Q: What are the target and the starting design, and how do they sit together?

A: The target is a DUF721 domain-containing protein from unclassified Acidobacteriota, or possibly one domain of it.

Target sequence: MERIDVTAPRAIVLALNRQPTTAGKVLFAWTLSAGAPLARAARASWHDGVLYLDPRTDTWRRELVRARPTLLGRLGGLLGPDAVRTIVITGTEDAR

The starting design is an 81-residue minibinder: SEEEKAKALVLELELFEAKQRAEGMSREEAKRERKEIFRKGVRELGSLELVFKVAATYLILFPDGLEEVEEVIEEAIRAAQ

Folding the sequences together gives this model.
Amino acid sequence: MERIDVTAPRAIVLALNRQPTTAGKVLFAWTLSAGAPLARAARASWHDGVLYLDPRTDTWRRELVRARPTLLGRLGGLLGPDAVRTIVITGTEDAR
Amino acid sequence: SEEEKAKALVLELELFEAKQRAEGMSREEAKRERKEIFRKGVRELGSLELVFKVAATYLILFPDGLEEVEEVIEEAIRAAQ
């Protein structure tokens, strides 16, 4: 899985933290955390602290499940711990 | 509406992405032109929410464009204050 460069600008992180948490901000942070290939592979939406991911294929679904702990850590770093409390991946038992 | 402007901006960026691939544009010219498309469209959006949504799409279209997004988002935040 390709990662967004860990030297990505601190200025963008500070700017995000000065704005209220909105779906747009969360989706932008998701794209930063996931990198373009993974972000393209799943539709994303956010509601009430939950990031919903709808992968395009079973292969991408398995990659998302594997990456979930790392993605939560990165999202917490970009947005703070309360913006995305959990990730729900469509087509898993958690999505029930 | 603002949402229609955001959708139009996304479409313009998608068309540019296809154009740069088809025409073999230099990396430097492509980065400059797409950034200006983004900056101009963002200036017409009245909502940082929509700016962030378009920025997410921008990074999907142009994975090497993080610096461009940073500059335009910072400009948009400053303009909203």
């Amino acid at each position: 899985m390709e990662r967004i460069d860990v030297t990505a600008p601190r200025a963008i992180v500070l700017a995000l933290n000065r704005q209220p948490t909105t779906a747009g901000k969360v989706l932008f942070a998701w794209t930063l955390s996931a990198g373009a290939p993974l972000a393209r592979a799943a539709r994303a939406s956010w509601h009430d602290g939950v990031l919903y991911l709808d992968p395009r294929t079973d292969t991408w679904r398995r990659e998302l499940v594997r990456a979930r702990p790392t993605l939560l850590g990165r999202l917490g770093g970009l947005l703070g711990p309360d913006a995305v409390r959990t990730i729900v991946i469509t087509g898993t038992e958690d999505a029930r | 509406s603002e949402e229609e402007k955001a959708k139009a901006l996304v479409l313009e960026l998608e068309l540019f992405e296809a154009k740069q691939r088809a025409e073999g544009m230099s990396r430097e010219e492509a980065k400059r032109e797409r950034k200006e498309i983004f900056r101009k469209g963002v200036r017409e959006l009245g909502s940082l929410e929509l700016v962030f949504k378009v920025a997410a799409t921008y990074l999907i279209l142009f994975p090497d464009g993080l610096e461009e997004v940073e500059e335009v988002i910072e400009e948009a935040i400053r303009a909203a204050q």

All structures and binding outcomes here are computed predictions rather than measurements. The binder lays its third and fourth helices across a largely hydrophobic face of the target. Helix 3 runs from the target's Thr22 past Phe28 to Arg40, while helix 4 covers the target's Pro9, Ile12 and Ala15. Each candidate is compared with the parent sequence, the best design up to that point.

Q: The first candidate combines F52H and P63M. The binder's Phe52 sits among the target's Leu16, Gln19, Gly24, Lys25 and Phe28, and its loop residue Pro63 rests on Ala36. What happens?

A: Predicted affinity is far lower, and the model cannot place the binder reliably. A polar histidine may suit that greasy pocket poorly, or the loop may need proline's rigidity. The two swaps cannot be separated.

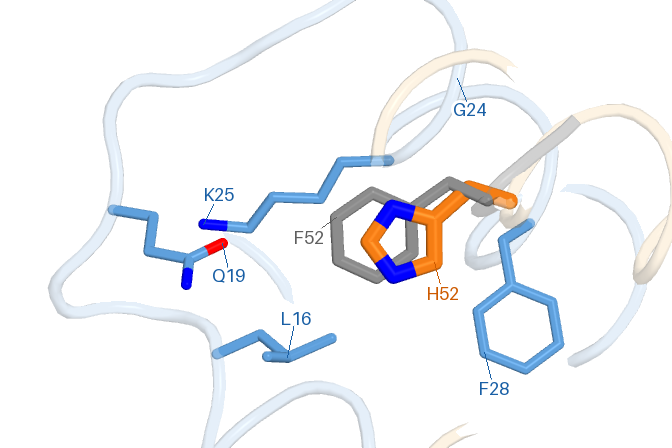
F52H beside the target's Leu16, Gln19, Gly24, Lys25 and Phe28, with the old side chain gray, the new one orange and target residues blue. Here and below, any dashes link polar atoms that lie close in one sampled model; a bond that most other predictions lack is treated as absent in the text.

Q: What about K53R, where the binder's Lys53 in helix 3 lies against the target's Gly24?

A: This candidate is more likely to bind, by the model, and becomes the parent sequence. Arg53 only grazes the target's Ala23, Gly24 and Leu27, so the contacts do not explain the gain.

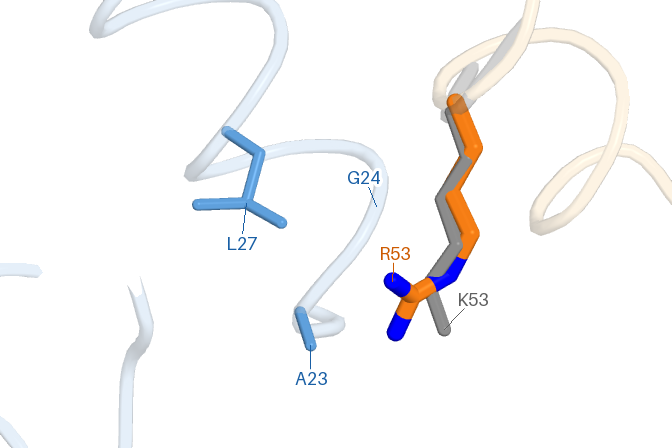
K53R near the target's Ala23, Gly24 and Leu27.

Q: In helix 4, Glu70 contacts the target's Pro9 and Ile12, and Glu74 brushes Ala11 and Ile12. How do E70S and E74L fare together?

A: Predicted affinity is higher, and both swaps are carried forward. Ser70 makes only light contact with Pro9 and Ile12, while Leu74 settles onto Ala11 and Ile12. This nonpolar patch probably favors losing two charges and gaining a leucine, though neither swap can take the credit alone.

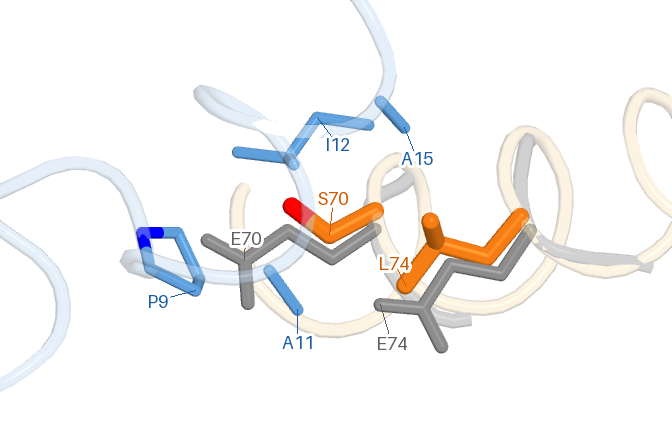
E70S and E74L with the target's Pro9, Ala11, Ile12 and Ala15.

Q: Glu67, also in binder helix 4, has no lasting contact with the target. What does E67Y do?

A: It leaves predicted affinity about the same, and the parent sequence stays. Tyr67 reaches the target's Pro9, but a contact at the rim apparently adds little.

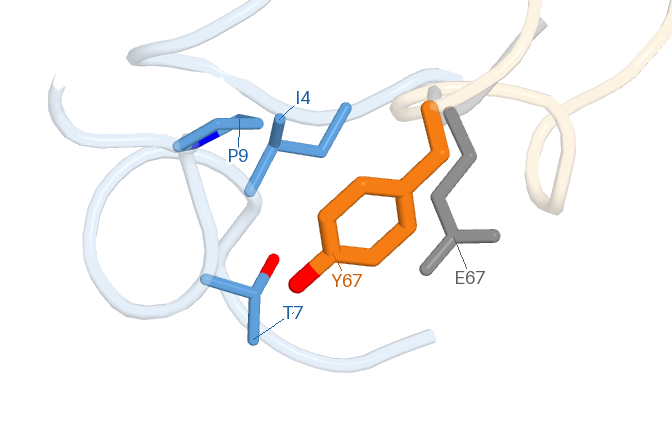
E67Y near the target's Ile4, Thr7 and Pro9.

Q: Next come E49T and E67I. Glu49 in helix 3 hydrogen-bonds to the target's Thr22 and the backbone of Gly24, while Glu67 sits free of the target.

A: By the model, this pair is less likely to bind, so it is dropped. Thr49 keeps both hydrogen bonds and nestles against Thr22, and Ile67 finds no regular partner. Losing the charge at 49 or exposing an isoleucine could be responsible, but the contacts do not say which.

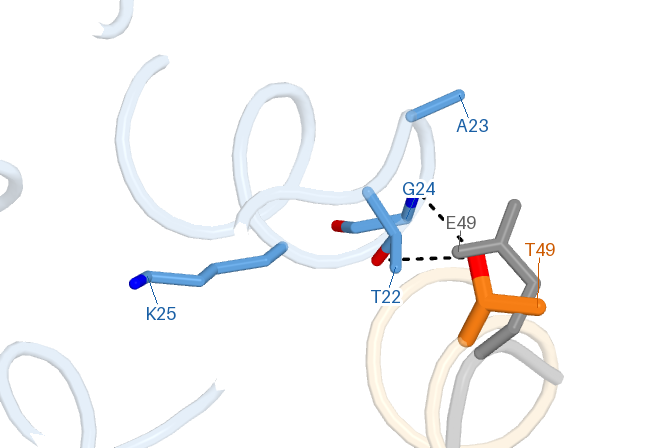
E49T beside the target's Thr22, Ala23, Gly24 and Lys25.

Q: And F52S with I60L? In the parent sequence, Phe52 contacts the target's Leu16, Gly24, Lys25 and Phe28. Ile60 lies against Ala39 and Arg40, and its backbone hydrogen-bonds to Arg40.

A: Predicted affinity is much lower. Ser52 touches only Gly24, and Leu60 keeps Ala39 and the hydrogen bond but loses the close fit against Arg40. The binder's Leu74 and Ile77 also part from the target's Ala11 and Gln19. An emptied pocket at 52 is a plausible cause, although I60L may contribute.

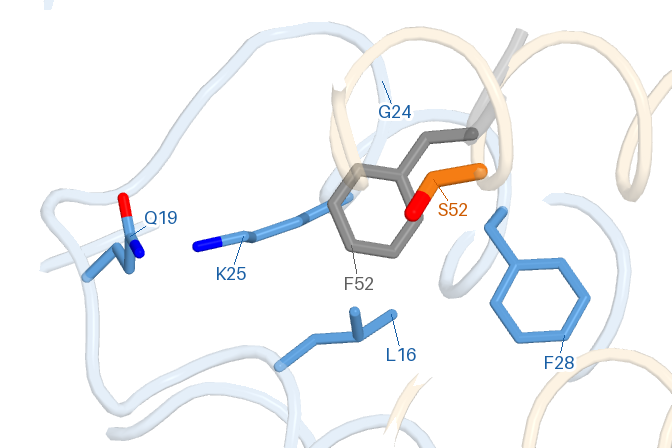
F52S among the target's Leu16, Gln19, Gly24, Lys25 and Phe28.

Q: The binder's Ile73, in helix 4, touches the target's Ile12 and Phe28. How does I73H turn out?

A: The model finds it far less likely to bind. His73 retains Phe28 but loses Ile12, and the binder's Ile77 leaves Gln19. A polar ring probably fits badly between two hydrophobic side chains.

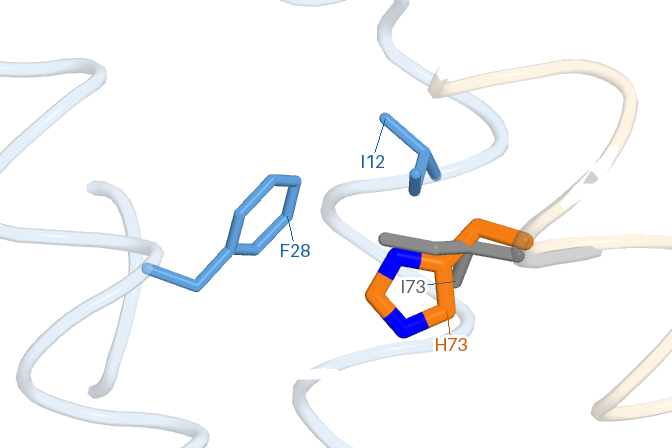
I73H with the target's Ile12 and Phe28.

Q: What follows from R53E, given that Arg53 skims the target's Ala23, Gly24 and Leu27?

A: Predicted affinity is lower, so arginine stays. Glu53 still lies against Gly24. Since both lysine and arginine fare better, this position may prefer a positive charge, although no salt bridge with the target appears.

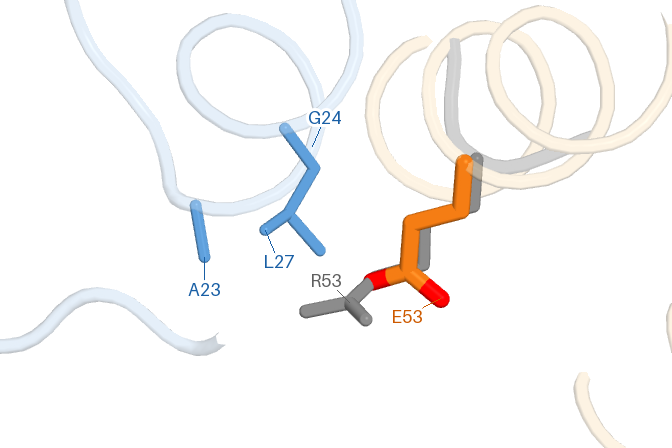
R53E near the target's Ala23, Gly24 and Leu27.

Q: E49D shortens the binder side chain that hydrogen-bonds to the target's Thr22 and Gly24 backbone. What is the result?

A: Predicted affinity is higher, and this becomes the parent sequence. Asp49 keeps both bonds and fits closely against Thr22, while the binder's Arg53 now rests on Gly24. Aspartate may hold the same charged group in place with less flexibility. Threonine makes similar contacts at 49, so closeness alone may not be the reason.

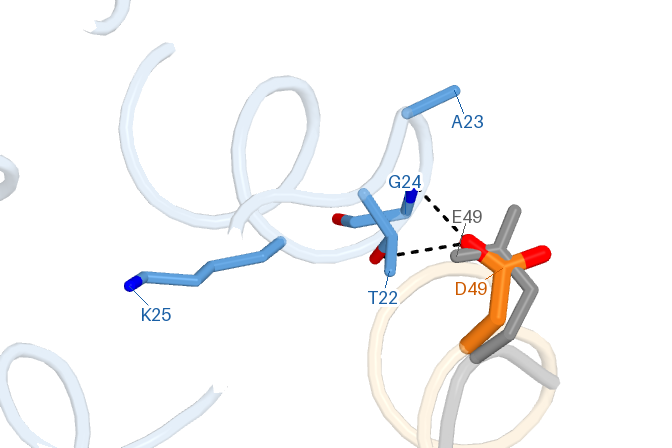
E49D beside the target's Thr22, Ala23, Gly24 and Lys25.

Q: Leu66 in binder helix 4 leans on the target's Ala8 and Pro9. What about L66R?

A: The candidate is about as likely to bind, by the model, and is not kept. Arg66 contacts the target's Leu32 instead. The binder's Ile77 picks up Ala15 while Ile73 loses Phe28, so the gains and losses may cancel.

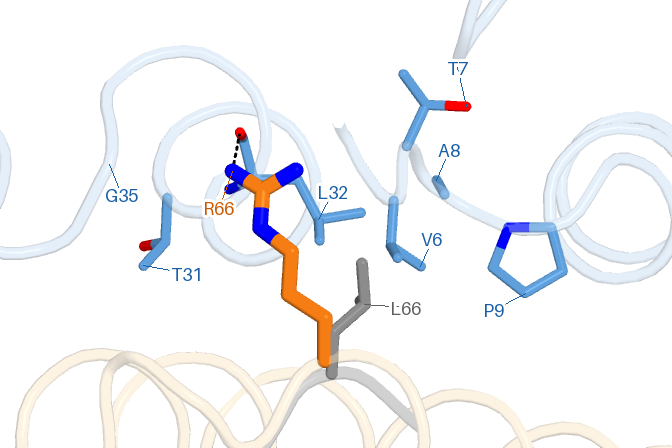
L66R amid the target's Val6, Thr7, Ala8, Pro9, Thr31, Leu32 and Gly35.

Q: Now D49L, where Asp49 sits against the target's Thr22 and hydrogen-bonds to it and to the Gly24 backbone?

A: Predicted affinity drops a long way. Leu49 touches only Ala23, and the binder's Arg53 comes away from Gly24. Leucine's side chain cannot form hydrogen bonds, so it probably leaves the target's polar groups here without a partner.

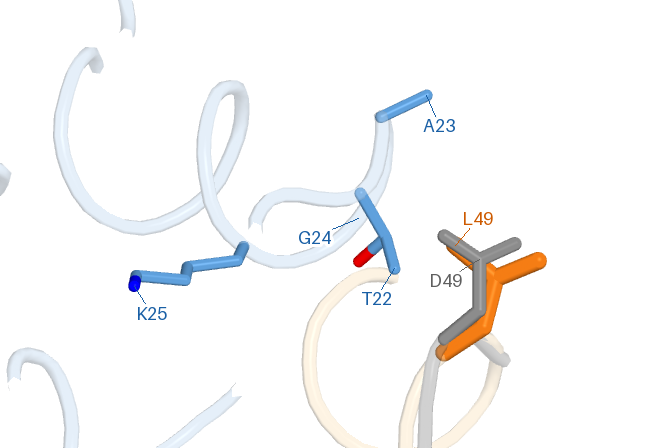
D49L beside the target's Thr22, Ala23, Gly24 and Lys25.

Q: The binder's Ser70 now rests on the target's Pro9. How does S70Q compare?

A: There is no real change in predicted affinity, and serine stays. Gln70 reaches both Pro9 and Ile12, and the binder's Ile77 gains Ala15. However, Ile73 and Leu74 both lose Ile12, and Ile73 loses Phe28. The longer side chain seems merely to redistribute contacts.

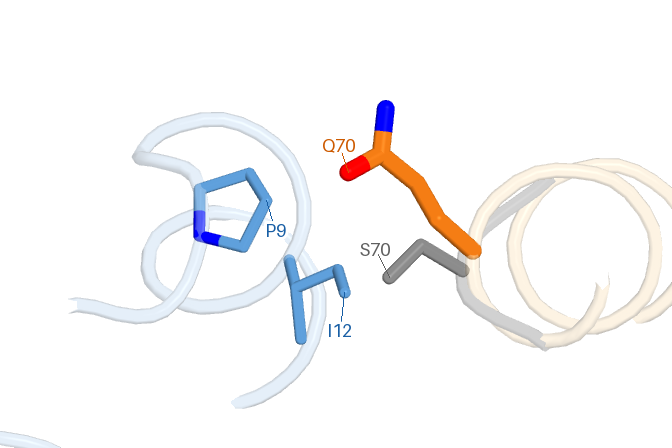
S70Q with the target's Pro9 and Ile12.

Q: What does I60F do at the far end of helix 3, where Ile60 meets the target's Ala39 and Arg40?

A: It is much less likely to bind, by the model. Yet Phe60 keeps both partners, adds Thr31 and makes a backbone hydrogen bond to Arg40, while the binder's Arg53 gains Ala23. These contacts do not account for the loss. The ring may simply be too bulky to sit comfortably.

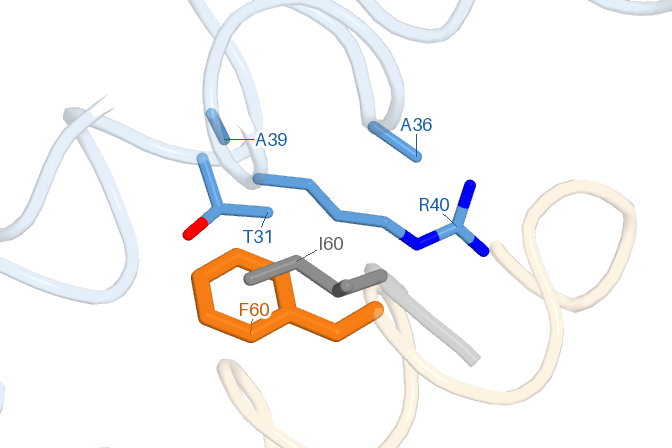
I60F near the target's Thr31, Ala36, Ala39 and Arg40.

Q: F52I puts a branched aliphatic side chain where the binder's Phe52 contacts Leu16, Gly24, Lys25 and Phe28. How does that go?

A: Predicted affinity is far lower. Ile52 keeps three of those target residues but loses Lys25. The binder's Leu59 also loses Leu32, and Leu74 loses Ala11 and Ile12. This swap stands alone, which suggests that hydrophobicity is not enough and that the pocket favors phenylalanine's broad, flat ring.

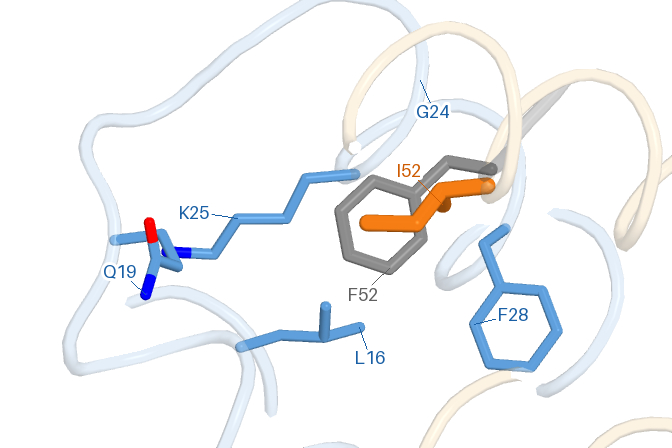
F52I among the target's Leu16, Gln19, Gly24, Lys25 and Phe28.

Q: And I73V, which trims the binder side chain touching the target's Ile12 and Phe28?

A: The likelihood of binding is essentially unchanged in the model, so the parent sequence stands. Val73 holds both contacts, while the binder's Phe52 gains Gln19 and Ile77 gains Ala15. Set beside histidine, this suggests that a branched, nonpolar side chain matters more here than its exact length.

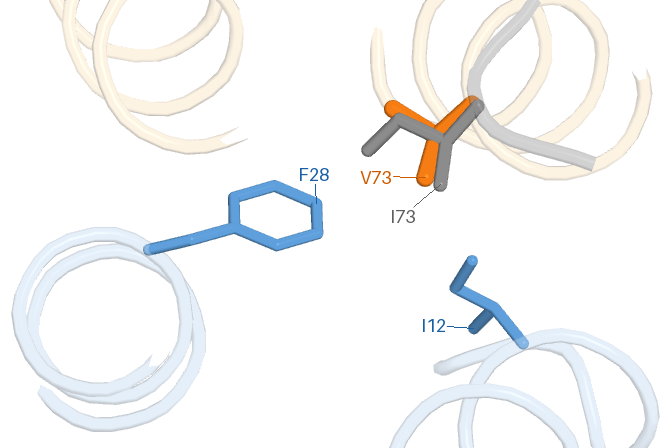
I73V with the target's Ile12 and Phe28.

Q: Ala55, within binder helix 3, lies against the target's Phe28. What comes of A55P?

A: A large fall in predicted affinity. Pro55 still touches Phe28, but the binder's Leu59 loses Phe28 and Leu32, and Ile77 loses Gln19. Proline lacks the backbone hydrogen a helix relies on, so it probably distorts this one.

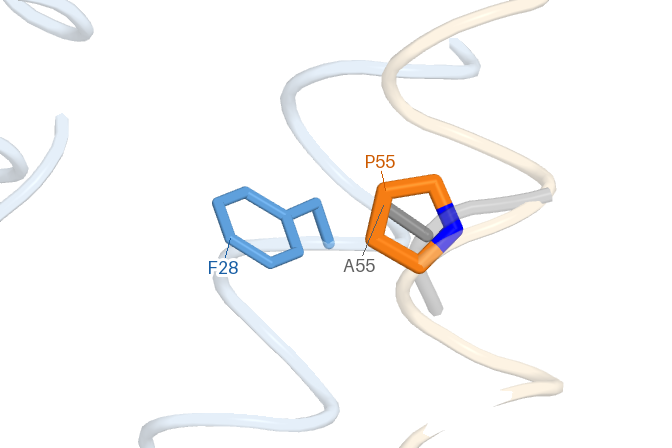
A55P against the target's Phe28.

Q: How about A56N with P63L? The binder's Ala56 lightly touches the target's Leu27, Phe28 and Thr31, and Pro63 sits on Ala36.

A: Together they make binding far less likely, by the model. Asn56 presses against Phe28 and hydrogen-bonds to Thr31, while Leu63 only brushes Ala36 and Arg40. Crowding a polar group against Phe28 or loosening the loop could outweigh the new bond, but neither swap is isolated.

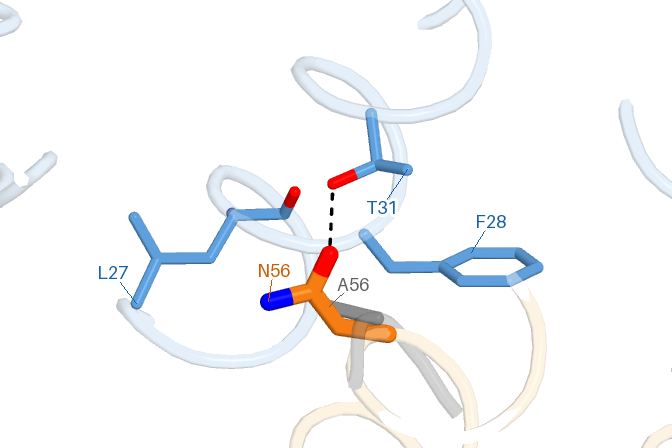
A56N near the target's Leu27, Phe28 and Thr31.

Q: R53K and S70E restore two starting residues. Arg53 currently contacts the target's Gly24, and Ser70 its Pro9. What happens?

A: Predicted affinity stays about level, and the parent sequence is retained. Lys53 touches Ala23 and Gly24, Glu70 moves onto Ile12, and the binder's Ile73 loses Phe28. This hints that Leu74 supplies much of the earlier gain in helix 4, though the two reversals could offset each other.

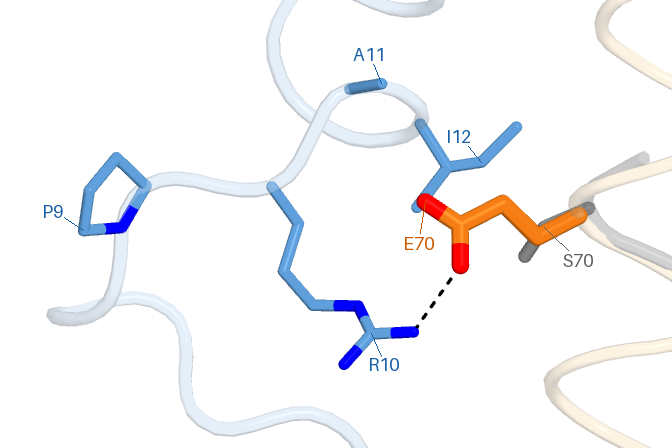
S70E near the target's Pro9, Arg10, Ala11 and Ile12.

Q: Which design is best overall?

A: The one carrying E49D, K53R, E70S and E74L. Its predicted affinity is far higher than the starting design's, and the model is confident of its interface.

Final sequence: SEEEKAKALVLELELFEAKQRAEGMSREEAKRERKEIFRKGVRELGSLDLVFRVAATYLILFPDGLEEVSEVILEAIRAAQ

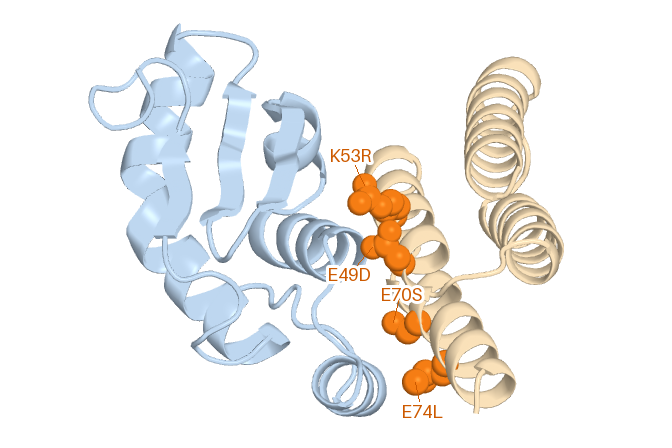
The whole final complex, with the target pale blue, the binder pale orange and the side chains that differ from the start shown as orange spheres.

Q: So what does this target want from a binder?

A: The predictions favor a hydrophobic core around the target's Phe28, formed by the binder's Phe52, Ala55, Leu59, Val69 and Ile73. Position 52 does best with phenylalanine, and 73 accepts isoleucine or valine. At one end of helix 3, they favor a short, charged hydrogen-bond acceptor, Asp49, facing the target's Thr22 and Gly24, with a positive residue at 53. At the other end, Ile60 suits Ala39 and Arg40.

Leu74 appears useful over the target's Ala11 and Ile12, while binder positions 66, 67 and 70 tolerate some variety. Ala56 and Pro63 are safest kept, though they are changed only in pairs of swaps.

The predictions argue against leucine at 49, isoleucine at 52, glutamate at 53, proline at 55, phenylalanine at 60 and histidine at 73. Extra contacts alone do not reliably raise predicted affinity, so each side chain should match the shape and polarity of the patch it covers.